# A helical minibinder against a bacterial thioesterase domain

The starting design is a 70-residue helical minibinder, modelled against the N-terminal helices of a bacterial thioesterase domain-containing protein.

Target: MTADQLAALAASMPFAKLIGFEVVEAGKDRIVARATVRDDLCTAGGIAHGGFLMTLADCAGALGAFLNLPDGAKTTTTPESKTNLIAAAPAGSVLTATATPVSIGRRLQVWQTRIEREDGKLVALTTQSQMNL

Starting design: SAKEREEEALELVKRIVEMEIDDEEEKAIVALILTRLVFIYNDKEMRKLALEWLKKNGFKKEYKKLKAEQ

Folding the sequences together gives this model.
């Protein structure tokens, strides 16, 4: 996919733009996205806010599910999402979110997203359900 | 602002519809992108470009659906 096509995928999600969500790779079997931990995405302690990490993963998983919409469906919704916050990511960190499918069904998809620092350390792990509508 | 996001999305659509795409999977993804962006922004020029591209590239089902949703 071209840079314009990847940017257009992100443009369909206004909240993704707010957090600086950048699509690096997009296909039916994987989403790779990136975001930088800006100061305004941090806790008072200067590390990535849990809510920002949850949003980053949510965007990646939702995008993966969107590319796997069955015929007749227009969108997905997220009935359930769980994030394990594992390691800190200081302000300025460049984070990579990699979303992969766990299950792709006609009515329900399950996606898992790993958020990693540049040194490869796992920061967060999200599993989320996407209901096809 | 919402206006700025719409303008940026329209410029992306203008560049995307001018691309030559040979891969069928890539075309199918582009068809999804175009229909979604028209749904989100509901911009007349964006809709025109998307409809022209869908028709040209053989996405008849998507074309009819998008045309009916005006």
């Amino acid at each position: 996919m071209t840079a314009d096509q990847l940017a257009a995928l992100a443009a369909s999600m206004p909240f993704a733009k707010l957090i600086g969500f950048e699509v690096v790779e997009a296909g039916k079997d994987r989403i790779v996205a990136r975001a930088t931990v800006r100061d305004d995405l941090c806790t008072a302690g200067g590390i990535a806010h849990g809510g920002f990490l949850m949003t980053l993963a949510d965007c990646a998983g939702a995008l993966g599910a969107f590319l796997n919409l069955p015929d007749g469906a227009k969108t997905t919704t997220t009935p359930e999402s769980k994030t394990n916050l594992i390691a800190a990511a200081p302000a300025g960190s460049v984070l990579t979110a990699t979303a992969t499918p766990v299950s792709i069904g006609r009515r329900l998809q399950v996606w898992q997203t790993r958020i990693e620092r540049e040194d490869g350390k796992l920061v967060a792990l999200t599993t989320q359900s996407q209901m096809n509508l | 602002s919402a206006k700025e996001r719409e303008e940026e999305a329209l410029e992306l659509v203008k560049r995307i519809v001018e691309m030559e795409i040979d891969d069928e999977e890539e075309k199918a993804i582009v068809a999804l992108i175009l229909t979604r962006l028209v749904f989100i922004y509901n911009d007349k020029e964006m809709r025109k470009l998307a409809l022209e591209w869908l028709k040209k590239n053989g996405f008849k089902k998507e074309y009819k659906k998008l045309k009916a949703e005006q």

Binder helix 1 lays Leu12 and Ile16 against the target's first helix, flanked by salt bridges from Arg15 to target Asp4 and from Glu8 to target Lys17. Helix 2 runs alongside, with Ile33 and Leu37 covering the target from Gln5 to Ser12, while Leu32 and Arg36 reach target Phe66. Helix 4 adds charge pairs with target Asp71 and Lys74.

All structures and binding outcomes here are predicted, not measured. Each mutant is built on, and compared with, the best design so far, called the parent.

## Around target Pro14 and along the first helix

Following I40V, the complex is predicted to be more stable. Binder Ile40 only grazes target Ser12, whereas Val40 rests against Pro14. Valine keeps the branched, nonpolar shape with one carbon fewer, which may fit better beside the proline ring. I40V is carried forward.

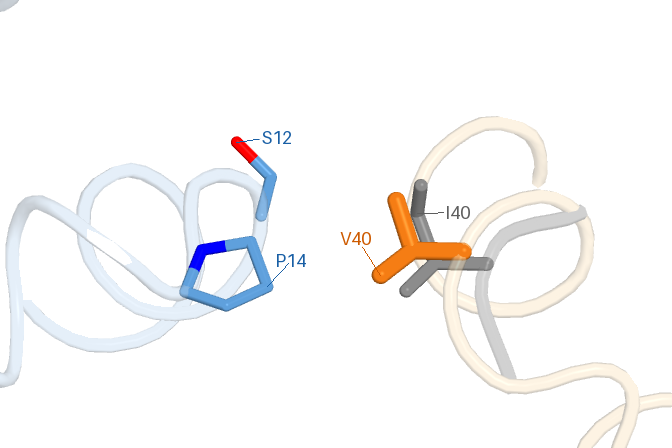
I40V near target Ser12 and Pro14, with the old side chain gray, the new one orange and target residues blue. Only one of the repeated predictions is pictured each time, with dashes for its possible hydrogen bonds; the discussion ignores those that don't recur across predictions.

With R5A/R15M/E26F/Y41K, predicted binding drops sharply, and the binder cannot be placed reliably. In the parent, Arg5 lies against target Pro14 and Lys17, Arg15 pairs with Asp4, Glu26 hydrogen-bonds to Gln5, and Tyr41 bonds to the Ala11 backbone. Replacing all of these plausibly removes too much support, though no single mutation can be blamed.

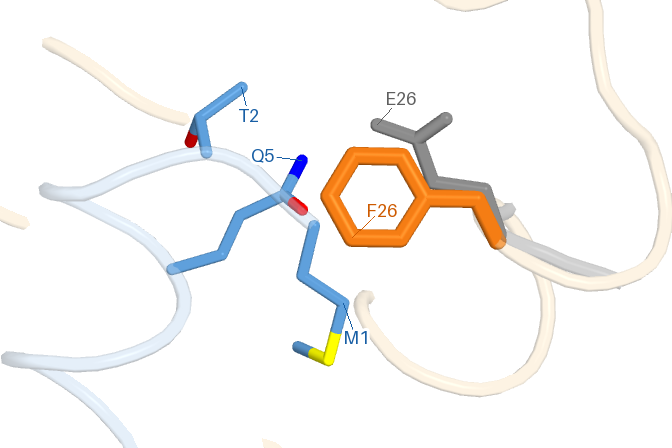
E26F, overlaid on the parent's pose, near target Met1, Thr2 and Gln5.

Binding after A2F is, by prediction, about unchanged. Neither alanine nor phenylalanine at this tip of binder helix 1 keeps a lasting contact with the target, and the parent stays.

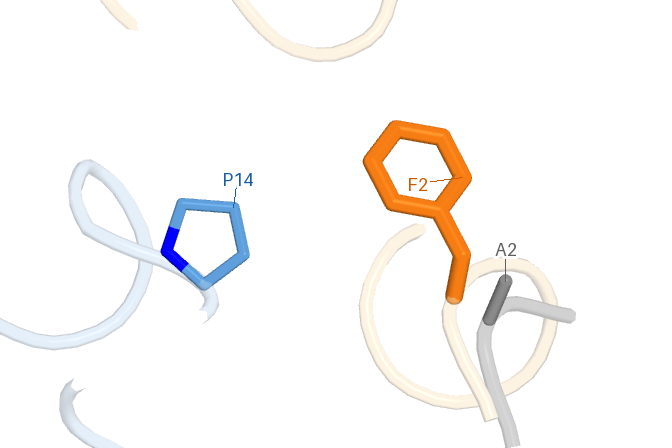
A2F shown with target Pro14.

Swap in R5Y and the design is expected to bind more strongly. Binder Tyr5 touches target Pro14 and Lys17, just as arginine does. The partners are the same, but a flat, rigid ring may cover the proline and the lysine's carbon chain better. R5Y joins the parent.

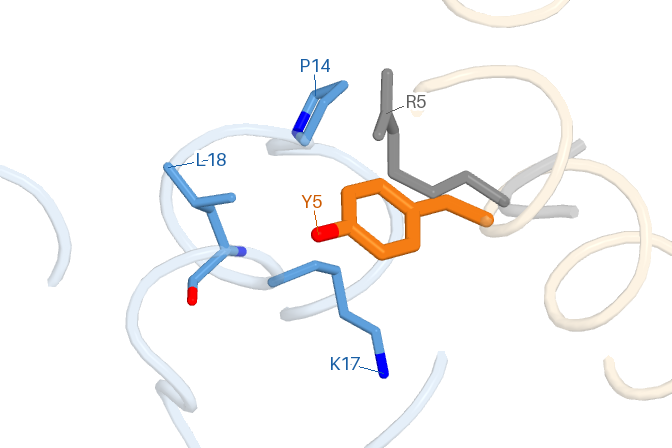
R5Y beside target Pro14, Lys17 and Leu18.

## The target's N-terminus and the interface rim

Following M19E/R36Q, the modelled complex is more stable. In the binder's loop, Met19 simply leans on target Thr2 and Gln5, while Glu19 hydrogen-bonds to both, despite the like charge of nearby Asp4. Binder Gln36 keeps arginine's contact with target Phe66. The new bonds are a tempting explanation, but the mutations arrive together, and both are kept.

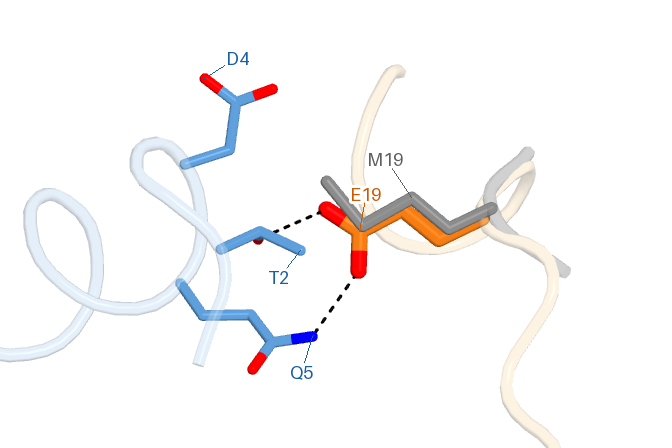
M19E beside target Thr2, Asp4 and Gln5.

For L12K/I21Q/E26L/I33E, computed binding falls steeply, with no dependable binding arrangement. The parent's Leu12 covers target Asp4, Ala7 and Ala8, and its Ile33 covers Gln5, Ala8 and Leu9. Burying charges against this largely nonpolar patch is probably costly, because they must give up water. Leu26 also cannot make Glu26's hydrogen bond to target Gln5, a residue that binder Ile21 only brushes. The mutant is dropped.

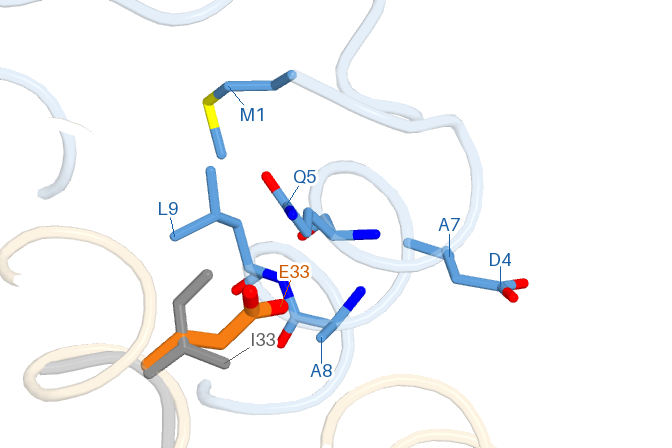
I33E, overlaid on the parent's pose, near target Gln5, Ala8 and Leu9.

Predicted binding after E26R is much the same. Binder residue 26 trades its hydrogen bond to target Gln5 for contact with Met1. Elsewhere, binder Tyr5 gains target Leu18, while Ile29 loses Met1 and Ile33 loses Gln5. These shifts may cancel, and Glu26 stays.

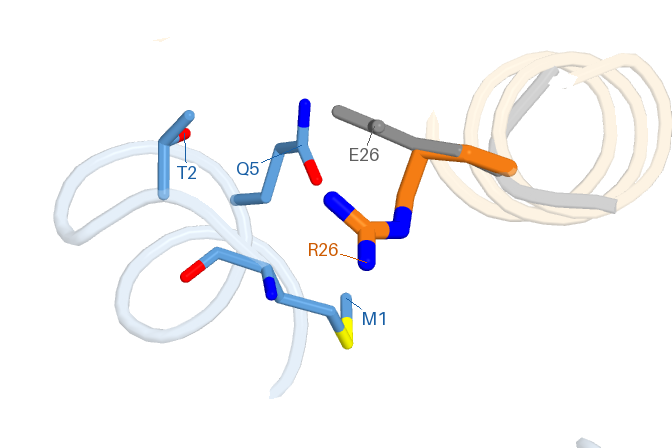
E26R near target Met1, Thr2 and Gln5.

Bring in A2F/F39Y/K48Q/K65R and the result is a stronger predicted binder. Unlike Ala2, binder Phe2 now settles on target Pro14. Arg65 brushes target Lys74, which Lys65 no longer holds in this parent, and binder positions 39 and 48 make no lasting contact before or after. Phe2 may contribute, but A2F alone is neutral on an earlier parent, so the credit remains shared. All four mutations are carried forward.

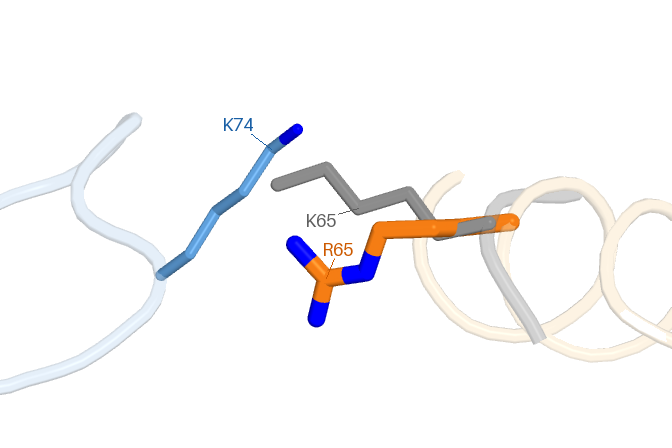
K65R shown with target Lys74.

Following E26Q, the complex is computed to be about equally stable. Binder Gln26 packs less against target Gln5 but preserves the hydrogen bond, suggesting that the negative charge is dispensable. The parent keeps Glu26.

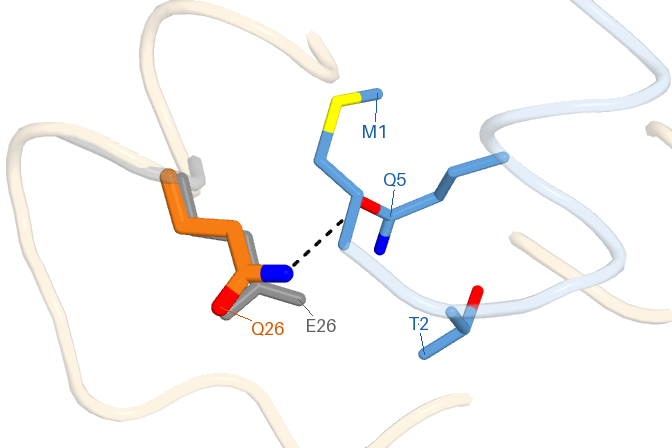
E26Q near target Met1, Thr2 and Gln5.

With E19A, predicted binding stays put. Binder Ala19 gives up the hydrogen bonds to target Thr2 and Gln5, but also removes a negative charge near Asp4. Relief of that repulsion may offset the loss, or these bonds may be worth little in competition with water. Glu19 remains.

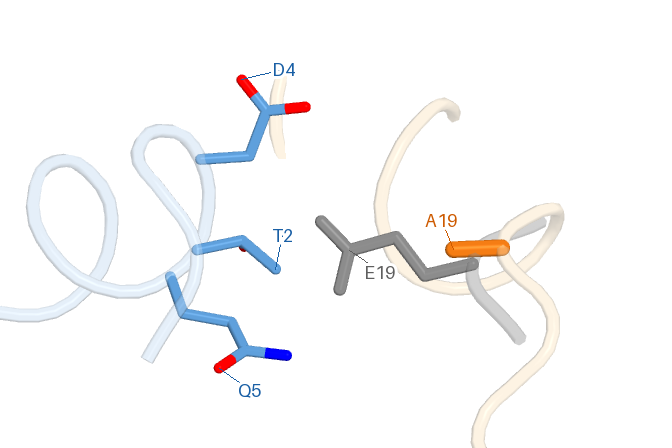
E19A beside target Thr2, Asp4 and Gln5.

## The target surface from Asp4 to Leu18

Binding after Y5E is predicted to be reduced. In the current parent, Tyr5 lies against target Pro14, Lys17 and Leu18 and hydrogen-bonds to the Leu18 backbone. Glu5 retains only the Lys17 contact. An opposite charge near that lysine apparently cannot replace the ring and its hydroxyl, so Tyr5 stays.

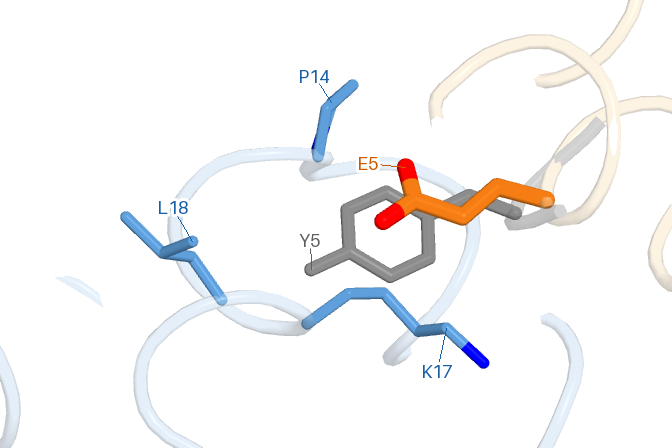
Y5E beside target Pro14, Lys17 and Leu18.

Swap in L12H/E18K/E20K/T35R and the mutant is expected to bind much like its parent. Binder His12 keeps leucine's contact with target Ala7, loses Ala8 and now hydrogen-bonds to Asp4. Arg35 makes a new bond to the backbone of target Lys74, while binder positions 18 and 20 stay out of the interface. Polar gains may balance lost packing, and nothing is adopted.

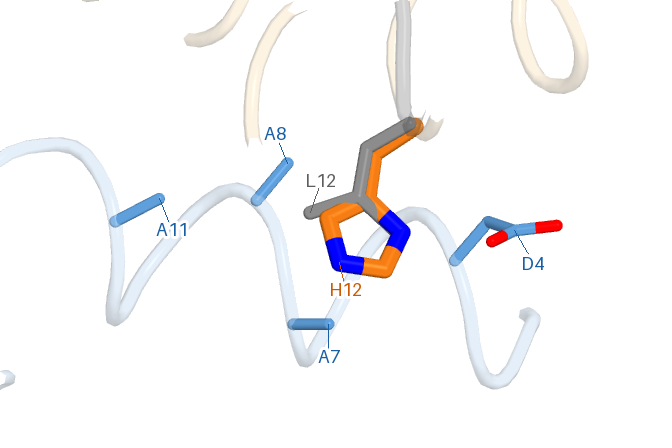
L12H near target Asp4, Ala7, Ala8 and Ala11.

Following Y41V/R65D, the predicted complex is far less stable. Binder Val41 cannot make tyrosine's hydrogen bond to the backbone of target Ala11, and Asp65 loses a glancing contact with Lys74. Binder Tyr5 also shifts its backbone bond from target Leu18 to Ala11, and Val40 leaves Ser12. Losing Tyr41 seems the likelier cause, although it is not tested alone. The parent stands.

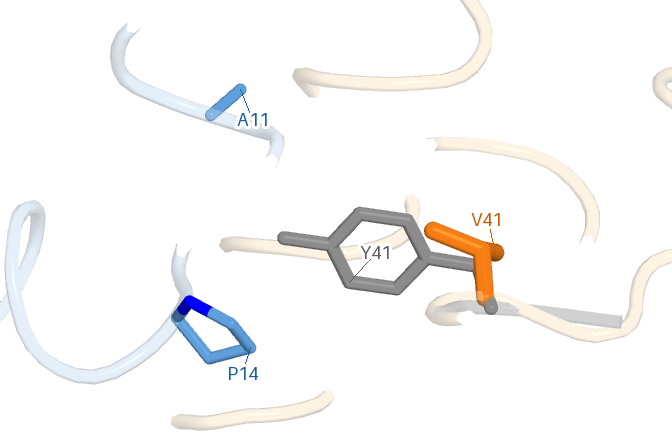
Y41V near target Ala11 and Pro14.

## Target Phe66 and the neighbouring helices

For Y5L/Q36M, computed binding goes down. Binder Leu5 still touches target Pro14 and Lys17 but loses Leu18, including the backbone bond. Met36 meets target Ser12 and Phe66 as glutamine does, and binder Leu32 gains Leu67. The lost contacts point to position 5, where being nonpolar may not be enough. Neither mutation is kept.

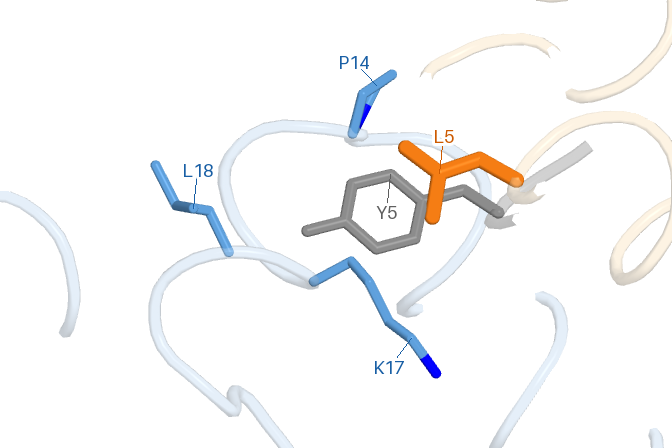
Y5L beside target Pro14, Lys17 and Leu18.

Modelled binding after L12H/E26N/Q36R/N57Q is essentially unchanged. Binder His12 again exchanges some packing for a bond to target Asp4, Asn26 still bonds to Gln5, and Arg36 keeps Ser12 and Phe66. Binder position 57 stays uninvolved. Ile33 loses target Gln5 and Val40 loses Ser12, apparently at little net cost. The parent is retained.

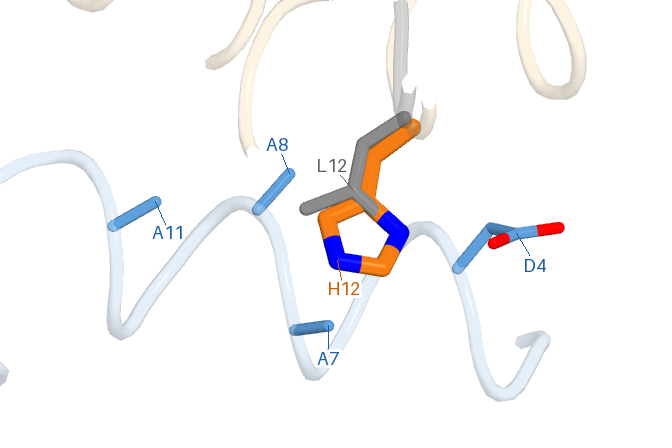
L12H shown with target Asp4, Ala7, Ala8 and Ala11.

Put in Q36R alone and the design is predicted to bind like its parent. Either side chain lies against target Ser12 and Phe66, although with arginine the binder loses some packing on Met1 and Gln5. Gln36 stays. Since E19A is also neutral, neither Glu19 nor Gln36 looks essential in this parent, and the source of their joint gain remains unresolved.

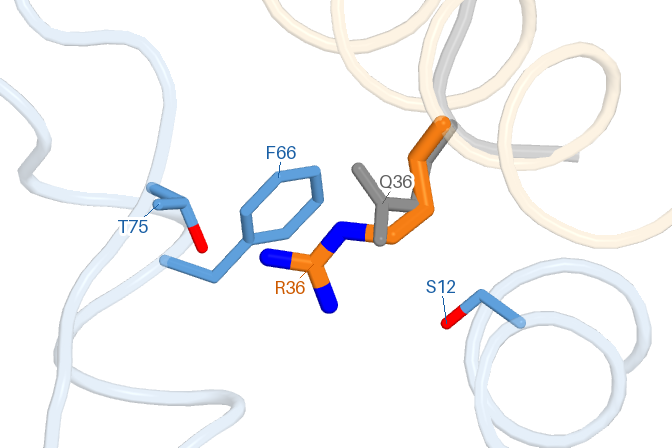
Q36R near target Ser12, Phe66 and Thr75.

Following F2R/Y5W/Q36F/K60T, the complex is expected to be less stable. Binder Arg2 loses phenylalanine's contact with target Pro14, and Val40 leaves it too. Trp5 keeps Pro14 but gives up Lys17 and Leu18. Meanwhile, binder Phe36 adds target Thr75, Leu32 gains Leu67, and position 60 remains uninvolved. The losses around Pro14 plausibly outweigh these additions, and the mutant is set aside.

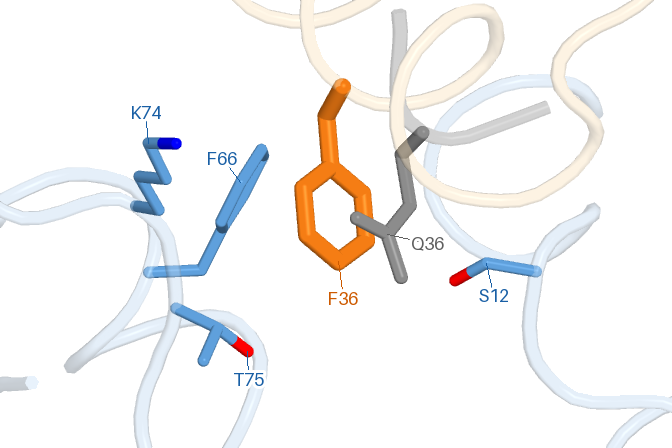
Q36F near target Ser12, Phe66, Lys74 and Thr75.

With R15W/E19Q/I29V/L32A, predicted binding falls a long way, and the binder's placement is too uncertain to read new contacts. Tryptophan cannot form Arg15's salt bridge to target Asp4, while Val29 and Ala32 shorten the binder side chains that reach Met1 and Phe66. E19Q is the least likely culprit, since even alanine is tolerated there, but the effects cannot be separated. The parent stays.

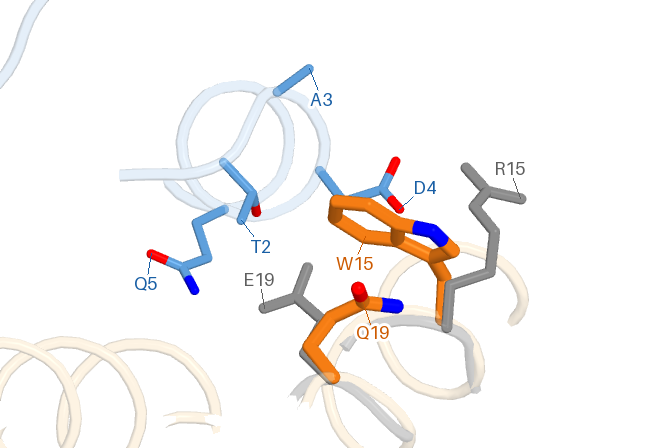
E19Q and R15W, overlaid on the parent's pose, near target Thr2, Ala3, Asp4 and Gln5.

## The whole interface

The best design carries A2F/R5Y/M19E/R36Q/F39Y/I40V/K48Q/K65R. It is predicted to bind far better than the starting design, with a confidently modelled interface.

Final design: SFKEYEEEALELVKRIVEEEIDDEEEKAIVALILTQLVYVYNDKEMRQLALEWLKKNGFKKEYKRLKAEQ

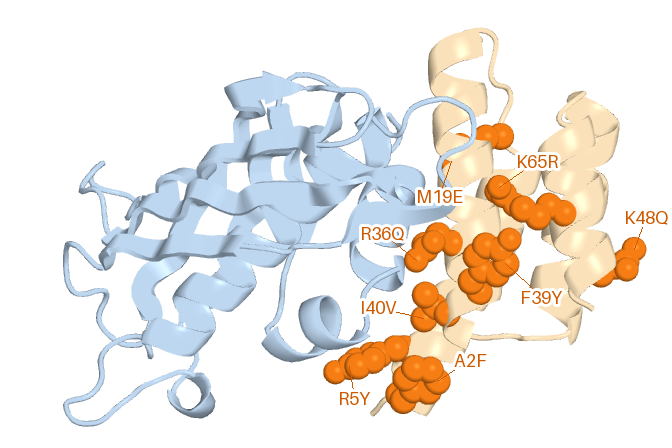
The final complex, with the target pale blue, the binder pale orange and side chains that differ from the start as orange spheres.

The predictions favor a binder that closes around target Pro14. Tyrosine at binder position 5 and valine at 40 each help as single mutations, and Phe2 joins the same patch. Tyr5 supplies both a ring and a backbone hydrogen bond, and mutants with glutamate, leucine or tryptophan there all fare worse, the latter two alongside other changes.

Along the target's first helix, the favored design keeps nonpolar binder residues at 12, 16, 29, 30, 33 and 37, with Leu32 on target Phe66. Around them, binder Arg15 pairs with target Asp4, Glu8 pairs with Lys17, and Tyr41 bonds to the Ala11 backbone. There is more freedom at binder position 19 (glutamate or alanine), 26 (several polar side chains) and 36 (glutamine or arginine), and histidine is tolerated at 12 in combination with other mutations.

The predictions argue against putting charges into the nonpolar centre at positions 12 and 33, and against giving up Arg15 or Tyr41, although each of these cautions rests on mutants with more than one change.